A minibinder against an IS110-like transposase domain

The starting design is a 66-residue minibinder with three helices and a short terminal strand, lying across helices and along a strand of its target, a bacterial transposase IS110-like N-terminal domain-containing protein. All structures and binding effects here are computed predictions, and experiments might show otherwise.

Target sequence: MNEHLLVGIDVGCHSHQVAIAESNGTLLKEFGISHNASGFNSLFSEINHYESTLKCPVIIGMEGFNGYARPLDQLIQQKGYILYNINNLKLARFKELFSGPAKTDVIVPKKIVEFMRIAPSFQGER

Starting design: PSDRNVFRAALEVVLEVERRGERMTYREFKRRTRNRLRRRGWTASDRELDRALQAVLFYMSVDHHQ

The two are predicted to dock like this:
């Protein structure tokens, strides 16, 4: 069976970019939302649509700066979705393991979804 | 090999370096990861290794919630 609906959110100051995919890798939709109630409602409407259609659990991955996610991250948790949020201090620390220039650059919503698919422990226990 | 197998090999390399308090070049990361894959009869392109590393850094850097 298809296991999860994967949602990747690239957080910006005023707007966010979203990708929704099945855990098998099928990209379902890419779209932007404004950082306001209307945009948040649109996001959850899209998630609810695919969730009800595919009948699988939702996992959300989020990357962004410093709390620009607020209140979106709180709303996601209040709705009971599993949320994996990038800690930029941890990311910077792990990049320090590499001497010289590293080619670990822009994370986009489609890549967030792909990373969640590749690392199946996001779907399990720690 | 599957994307998950490449990811796991890459994760092992990064965790080893972290545990030892070491650093490595990007080229050394690729060489060590390919060596792990080769022991199982697998190969990986530079693109596949770059993708796996990005997934490893994402994985290690998320805050996990219940």
């Amino acid at each position: 069976m298809n296991e999860h609906l994967l949602v990747g959110i690239d957080v910006g100051c005023h707007s966010h970019q979203v990708a929704i995919a099945e855990s098998n890798g099928t990209l379902l939709k890419e779209f932007g939302i404004s950082h306001n109630a209307s945009g948040f409602n649109s996001l959850f409407s899209e998630i609810n649509h695919y969730e009800s259609t595919l009948k699988c659990p939702v996992i959300i991955g989020m990357e962004g700066f410093n709390g620009y996610a607020r209140p979106l991250d709180q709303l996601i948790q209040q709705k009971g979705y599993i949320l994996y949020n990038i800690n930029n201090l941890k990311l910077a620390r792990f990049k320090e393991l590499f001497s010289g220039p590293a080619k670990t650059d822009v994370i986009v919503p489609k890549k967030i979804v792909e990373f969640m698919r590749i690392a199946p422990s996001f779907q399990g226990e720690r | 090999p599957s994307d998950r197998n490449v990811f796991r090999a890459a994760l092992e390399v990064v965790l080893e370096v972290e545990r030892r308090g070491e650093r490595m070049t990007y080229r050394e990361f690729k060489r060590r990861t390919r060596n792990r894959l080769r022991r199982r009869g697998w190969t990986a392109s530079d693109r596949e290794l770059d993708r796996a590393l990005q997934a490893v850094l994402f994985y290690m850097s998320v805050d996990h919630h219940q």

The binder's third helix presses Ala55 and Phe58 against a nonpolar surface around target Phe115. Binder Met24 pairs its backbone with target Leu97 and Ser99, beside the aromatic rings of target Phe94 and Phe98, while binder Ser61 and Asp63 bond to the backbone of target Asn87 and Asn85. Every substitution is in the binder, and each variant is compared with the parent, the best design up to that point.

Alanine in place of Arg23, with tyrosine in place of Phe29, is expected to hurt greatly. In the parent, Arg23 hydrogen-bonds to the backbone of target Glu96, and Phe29 rests on target Phe98. The variant cannot be placed reliably, so neither the shortened side chain nor the added hydroxyl can be singled out.

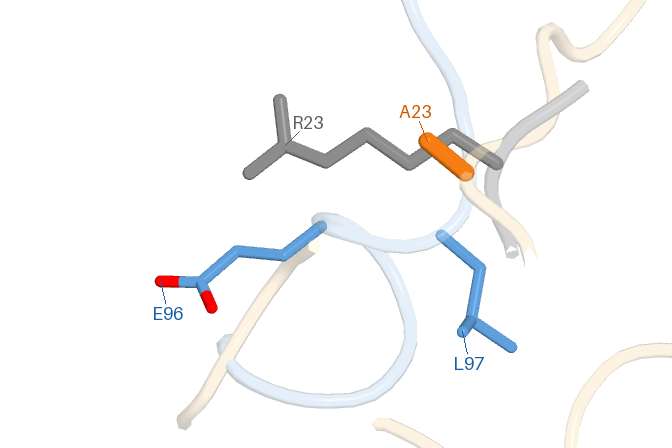
Alanine in place of Arg23, overlaid on the parent's pose near target Glu96 and Leu97, with the old side chain gray, the new one orange and target residues blue. In every panel, a dashed line is a polar contact in that particular model; the text follows the consensus of the predictions, so the two can differ.

Glutamate in place of Met60 and glutamine in place of His65 are expected to hurt severely. Met60 had covered target Phe94, and His65 had bonded to target Gln77. A charge beside the aromatic ring may be unwelcome, but the variant's position is too uncertain to tell.

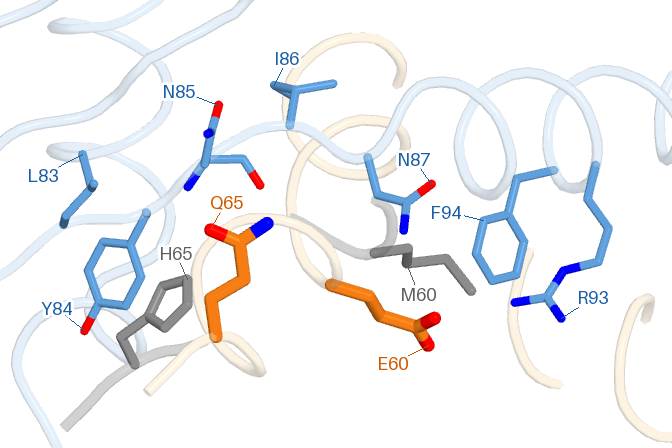
Glutamate in place of Met60 and glutamine in place of His65, overlaid on the parent's pose near target Tyr84, Asn85 and Phe94.

Proline in place of Arg23 and glycine in place of Gln54 are expected to make little difference. Proline stays against target Leu97 but gives up the bond to Glu96, and glycine only grazes target Phe115. Neither original side chain appears essential, and the parent stays.

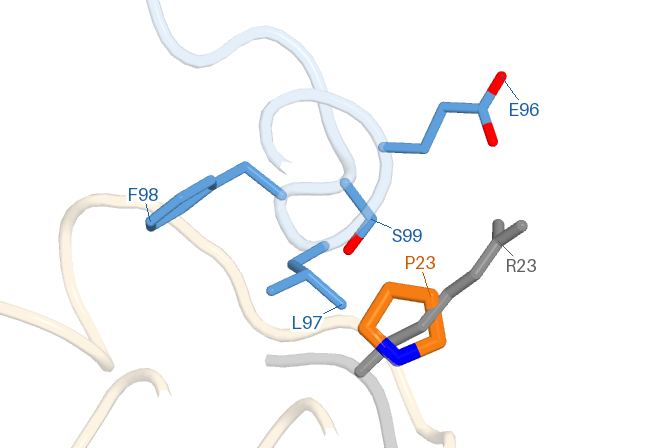
Proline in place of Arg23, with target residues Glu96 through Ser99.

With methionine in place of Phe58 and leucine in place of Ser61, the change is expected to hurt. Phe58 had nestled among target Ile86, Ile112 and Phe115, with little Ser61 close against target Asn87. Losing a ring or crowding a backbone bond could be responsible, though the new contacts cannot be assigned with confidence.

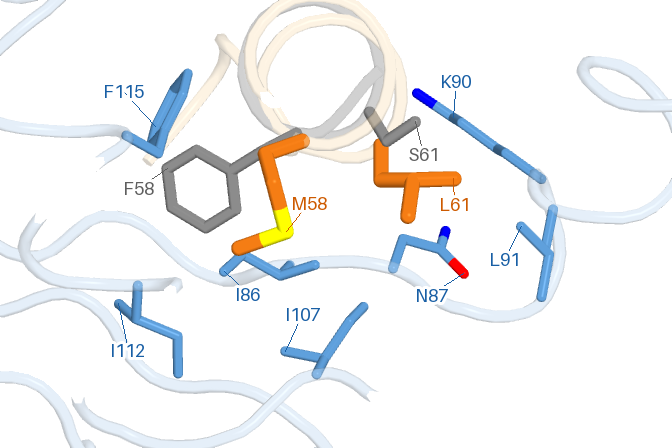
Leucine in place of Ser61 and methionine in place of Phe58, near target Ile86, Asn87, Leu91 and Phe115.

Lysine in place of Arg23, with alanine in place of Val56, is expected to help. Lysine keeps contact with target Leu97 without the bond to Glu96, and position 56 has no steady target contact either way. Binder Val14 and Val17 now reach target Phe98, suggesting that the first helix settles closer. This variant becomes the parent.

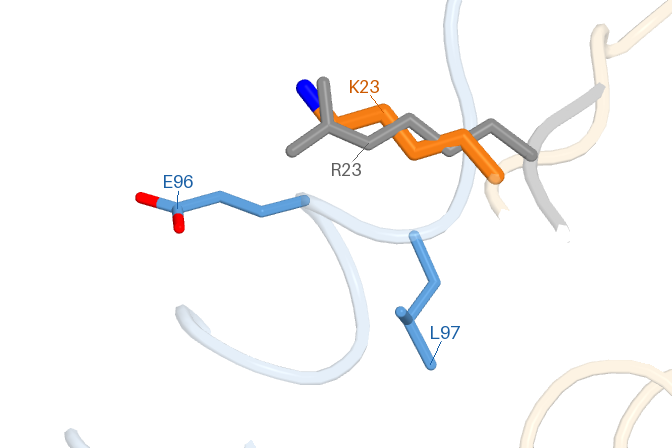
Lysine in place of Arg23, beside target Glu96 and Leu97.

Phenylalanine in place of Arg51 and arginine in place of Leu57 are expected to help greatly. Position 51 trades a salt bridge with target Glu114 for ring contact across Lys111, Glu114, Phe115 and Ile118. Leu57 had touched target Phe94, Lys95 and Phe98; arginine runs along target Leu91 and Phe94 and forms a salt bridge with target Glu63. Its nonpolar stem and charged tip seem well matched to that site, although the two substitutions share the credit. Both pass into the new parent.

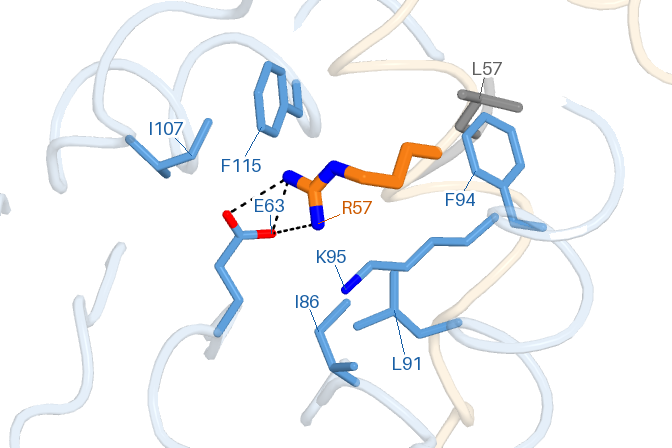
Arginine in place of Leu57, near target Glu63, Leu91 and Phe94.

Lysine in place of Phe51, together with leucine in place of Ala55, is expected to hurt badly. Lysine restores the salt bridge to target Glu114 but sheds the ring's nonpolar contacts. Leucine meets target Phe115 and Ile118 just as alanine did, so its bulk may only crowd them.

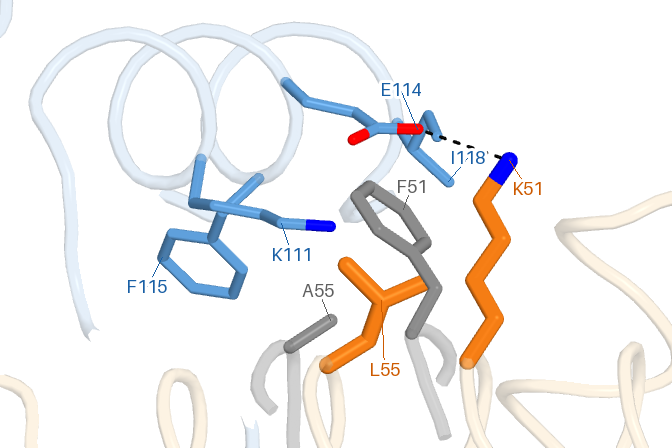
Lysine in place of Phe51 and leucine in place of Ala55, with target Lys111, Glu114, Phe115 and Ile118.

Aspartate in place of Glu22 and leucine in place of Phe51 are expected to be neutral. Position 22 still just brushes target Leu97. Leucine retains target Phe115 and Ile118, which suggests that covering them matters more than being aromatic. The parent keeps Phe51.

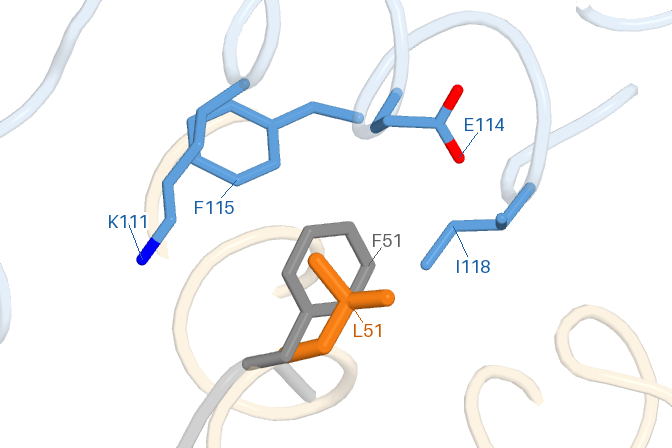
Leucine in place of Phe51, facing target Lys111, Glu114, Phe115 and Ile118.

Putting methionine in place of Phe7 and leucine in place of Ala55 is expected to hurt greatly. Methionine loses the ring's hold on target Ile118 and scarcely reaches Ala119, while leucine again finds no new partner. Its presence in both large setbacks hints that position 55 should stay small, though it is not tested alone.

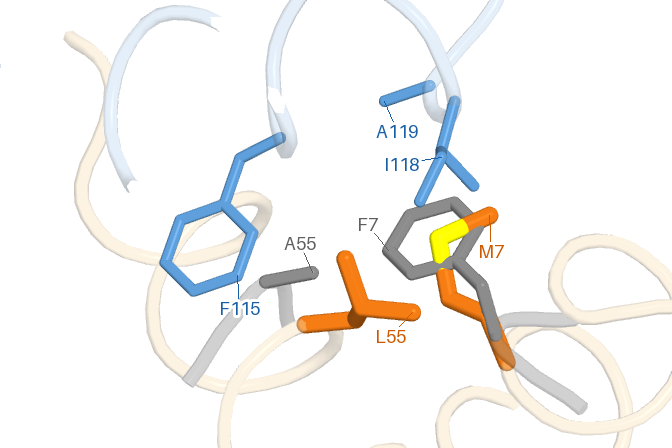
Leucine in place of Ala55 and methionine in place of Phe7, with target Phe115, Ile118 and Ala119.

Little change is expected from tyrosine in place of Glu22 and tryptophan in place of Leu53. Position 22 remains marginal. Where leucine touched target Phe98, tryptophan also reaches Phe94, Ala102 and Thr104. There is evidently room, but the wider contact brings no predicted gain, and neither substitution is kept.

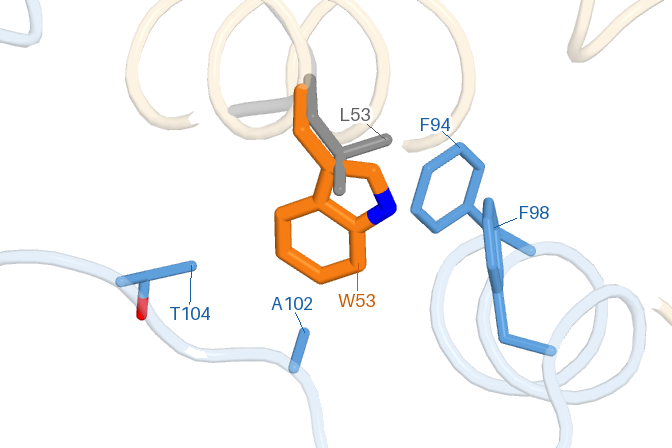
Tryptophan in place of Leu53, among target Phe94, Phe98, Ala102 and Thr104.

Methionine in place of Val17, with glutamate in place of Gln54, is expected to hurt. Methionine touches target Leu97 as valine did. Glutamate turns a hydrogen bond with target Lys111 into a salt bridge, but also approaches the negative charge of target Asp105, and that repulsion may outweigh the attraction.

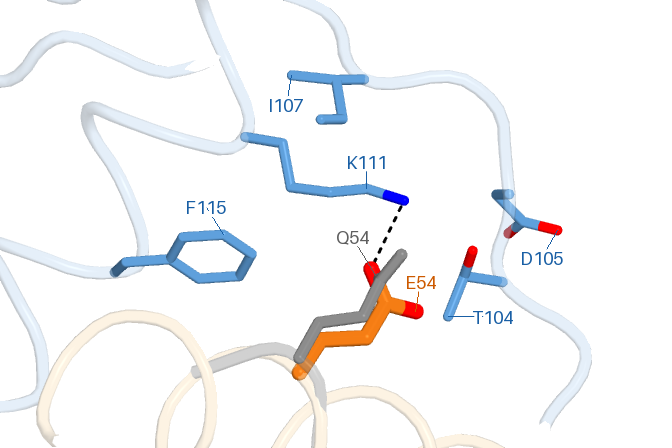
Glutamate in place of Gln54, near target Asp105, Lys111 and Phe115.

Leucine in place of Gln54 and valine in place of Ala56 are expected to leave binding about the same. Leucine exchanges the bond to target Lys111 for contact with Asp105 and Ile107, perhaps an even trade. Position 56 skims target Phe94 in either form, and the parent stands.

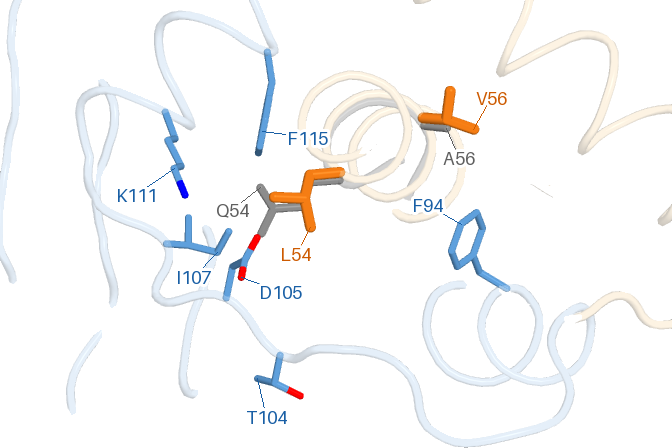
Leucine in place of Gln54 and valine in place of Ala56, near target Phe94, Asp105, Ile107 and Phe115.

Alanine in place of Arg4 and isoleucine in place of Arg57 are expected to hurt severely. Position 4 loses its bond to the backbone of target Arg117 and its contact with Ile118. Isoleucine lies against target Phe94 and Phe98 but cannot pair with target Glu63. Either loss could contribute.

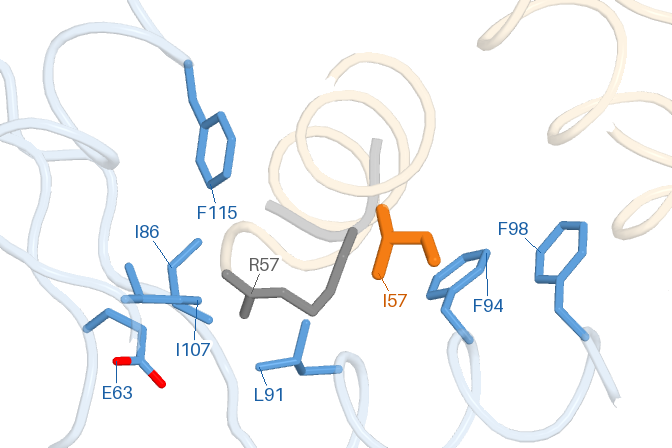
Isoleucine in place of Arg57, near target Glu63, Phe94 and Phe98.

Tyrosine in place of Phe51, with glutamate in place of Tyr59, is expected to hurt a great deal. The ring at 51 keeps only target Phe115, and position 59 leaves target Phe122 to hydrogen-bond with Ser121. Binder Arg57 also loses its salt bridge to target Glu63. The new polar bonds apparently fail to repay these losses.

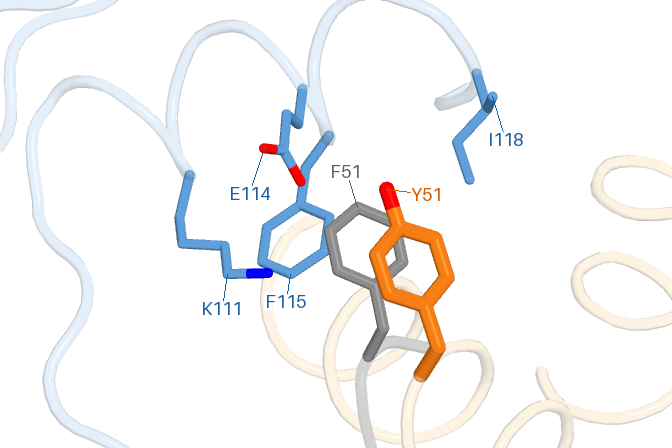
Tyrosine in place of Phe51, with target Lys111, Glu114, Phe115 and Ile118.

Lysine in place of Ser45 and alanine in place of Arg57 are expected to hurt greatly. Position 45 makes no lasting target contact in either form. Alanine touches target Phe94 and Phe98, but the bridge to target Glu63 disappears and the binder shifts, making position 57 the likelier cause.

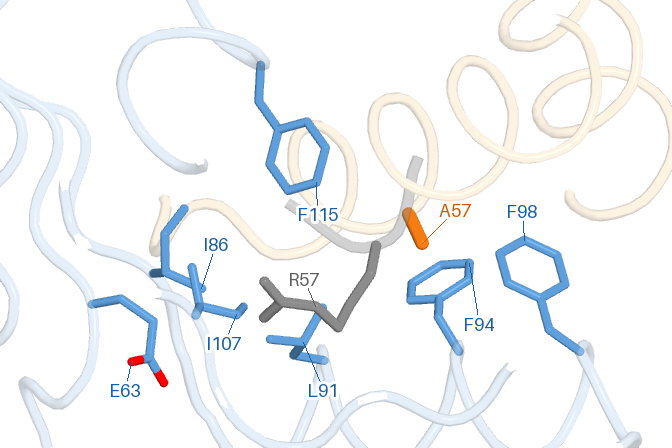
Alanine in place of Arg57, near target Glu63, Phe94 and Phe98.

Introducing leucine in place of Glu22 and arginine in place of Met60 is expected to hurt badly. No dependable placement emerges. Position 22, at the fringe of target Leu97, has tolerated other residues, so suspicion falls on once more replacing the methionine against target Phe94 with a charge.

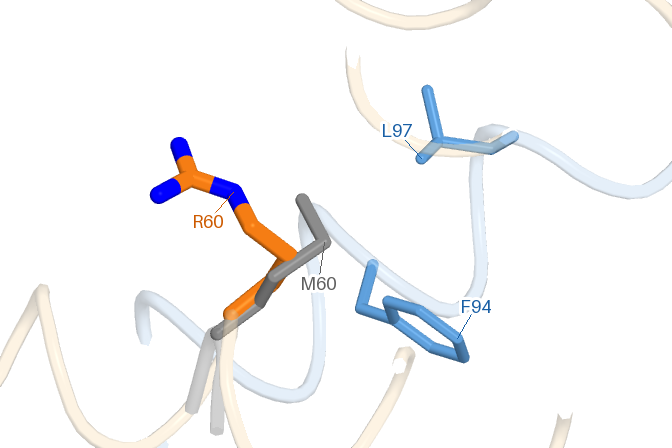
Arginine in place of Met60, overlaid on the parent's pose near target Phe94 and Leu97.

Alanine in place of both Glu18 and Arg57 is expected to hurt severely. Position 18 still contacts target Leu97, whereas position 57 keeps target Phe94 but loses target Leu91 and Glu63. The missing arginine is again the more plausible explanation.

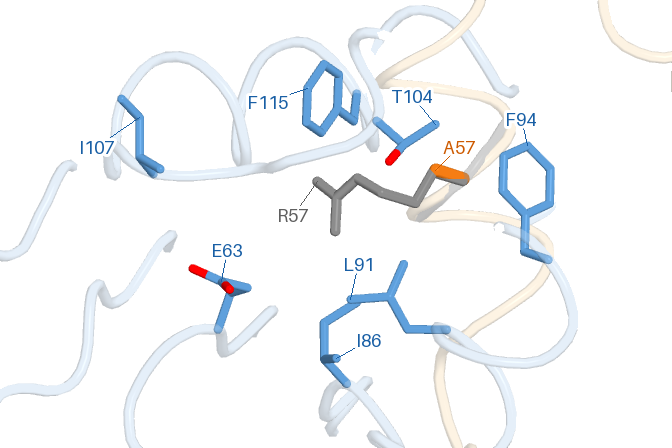
Alanine in place of Arg57, with target Glu63, Leu91 and Phe94.

Isoleucine in place of Val62 and arginine in place of His64 are expected neither to help nor to hurt. Isoleucine preserves the backbone bond to target Lys90 but loses Ile86 and Phe122, while arginine adds a hydrogen bond to target Tyr84. The effects may cancel, and the variant is not carried forward.

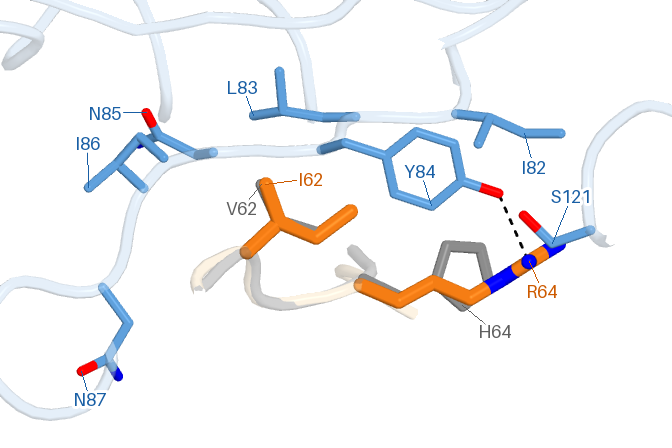
Isoleucine in place of Val62 and arginine in place of His64, along target Ile82 through Asn87.

Tyrosine in place of Phe51, paired with serine in place of Arg57, is expected to hurt greatly. Tyrosine holds target Phe115 and Ile118 but lets go of Lys111 and Glu114. Serine touches target Phe94 and lacks the length and charge to bridge to target Glu63. Since leucine at 51 made the same contacts as this tyrosine without harm, serine seems the larger liability.

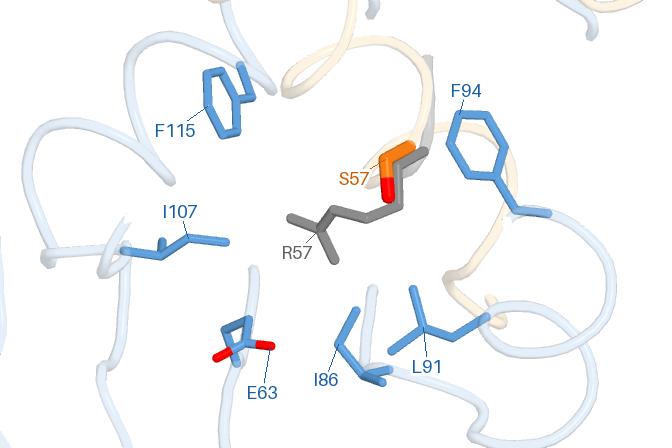
Serine in place of Arg57, near target Glu63, Leu91 and Phe94.

The best design overall carries lysine in place of Arg23, phenylalanine in place of Arg51, alanine in place of Val56 and arginine in place of Leu57. It is predicted to bind far better than the start, through a confidently modelled interface.

Final design: PSDRNVFRAALEVVLEVERRGEKMTYREFKRRTRNRLRRRGWTASDRELDFALQAARFYMSVDHHQ

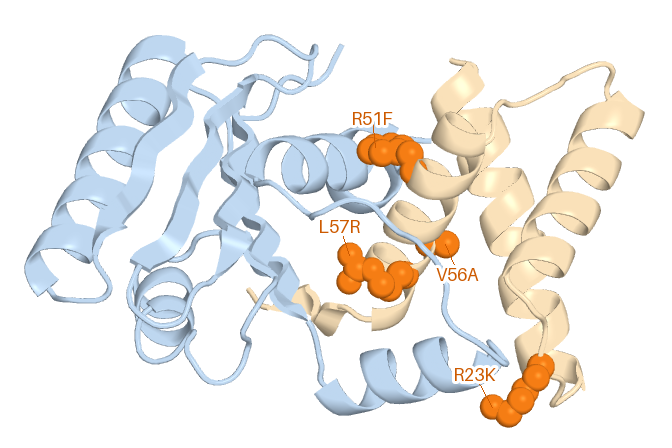
The whole final complex, with the target pale blue, the binder pale orange and side chains that differ from the start as orange spheres.

The predictions favor a binder that covers the target's nonpolar patches and reaches target Glu63 with a long, positive side chain. Substitutions came in pairs, so individual roles are inferred, but every variant that removes binder Arg57 fares far worse. Against target Phe115 and Ile118, the favored binder has phenylalanine or leucine at 51, a small alanine at 55, and aromatic rings at 7 and 58. It keeps nonpolar Met60 on target Phe94 and Phe29 on target Phe98, with backbone pairing through its own Met24, Ser61 and Asp63. Binder positions 22, 23, 53, 56, 62 and 64 allow some variety. The predictions argue against charge at binder position 60, bulk at 55 or 61, polar groups at 51, and an acid near target Asp105.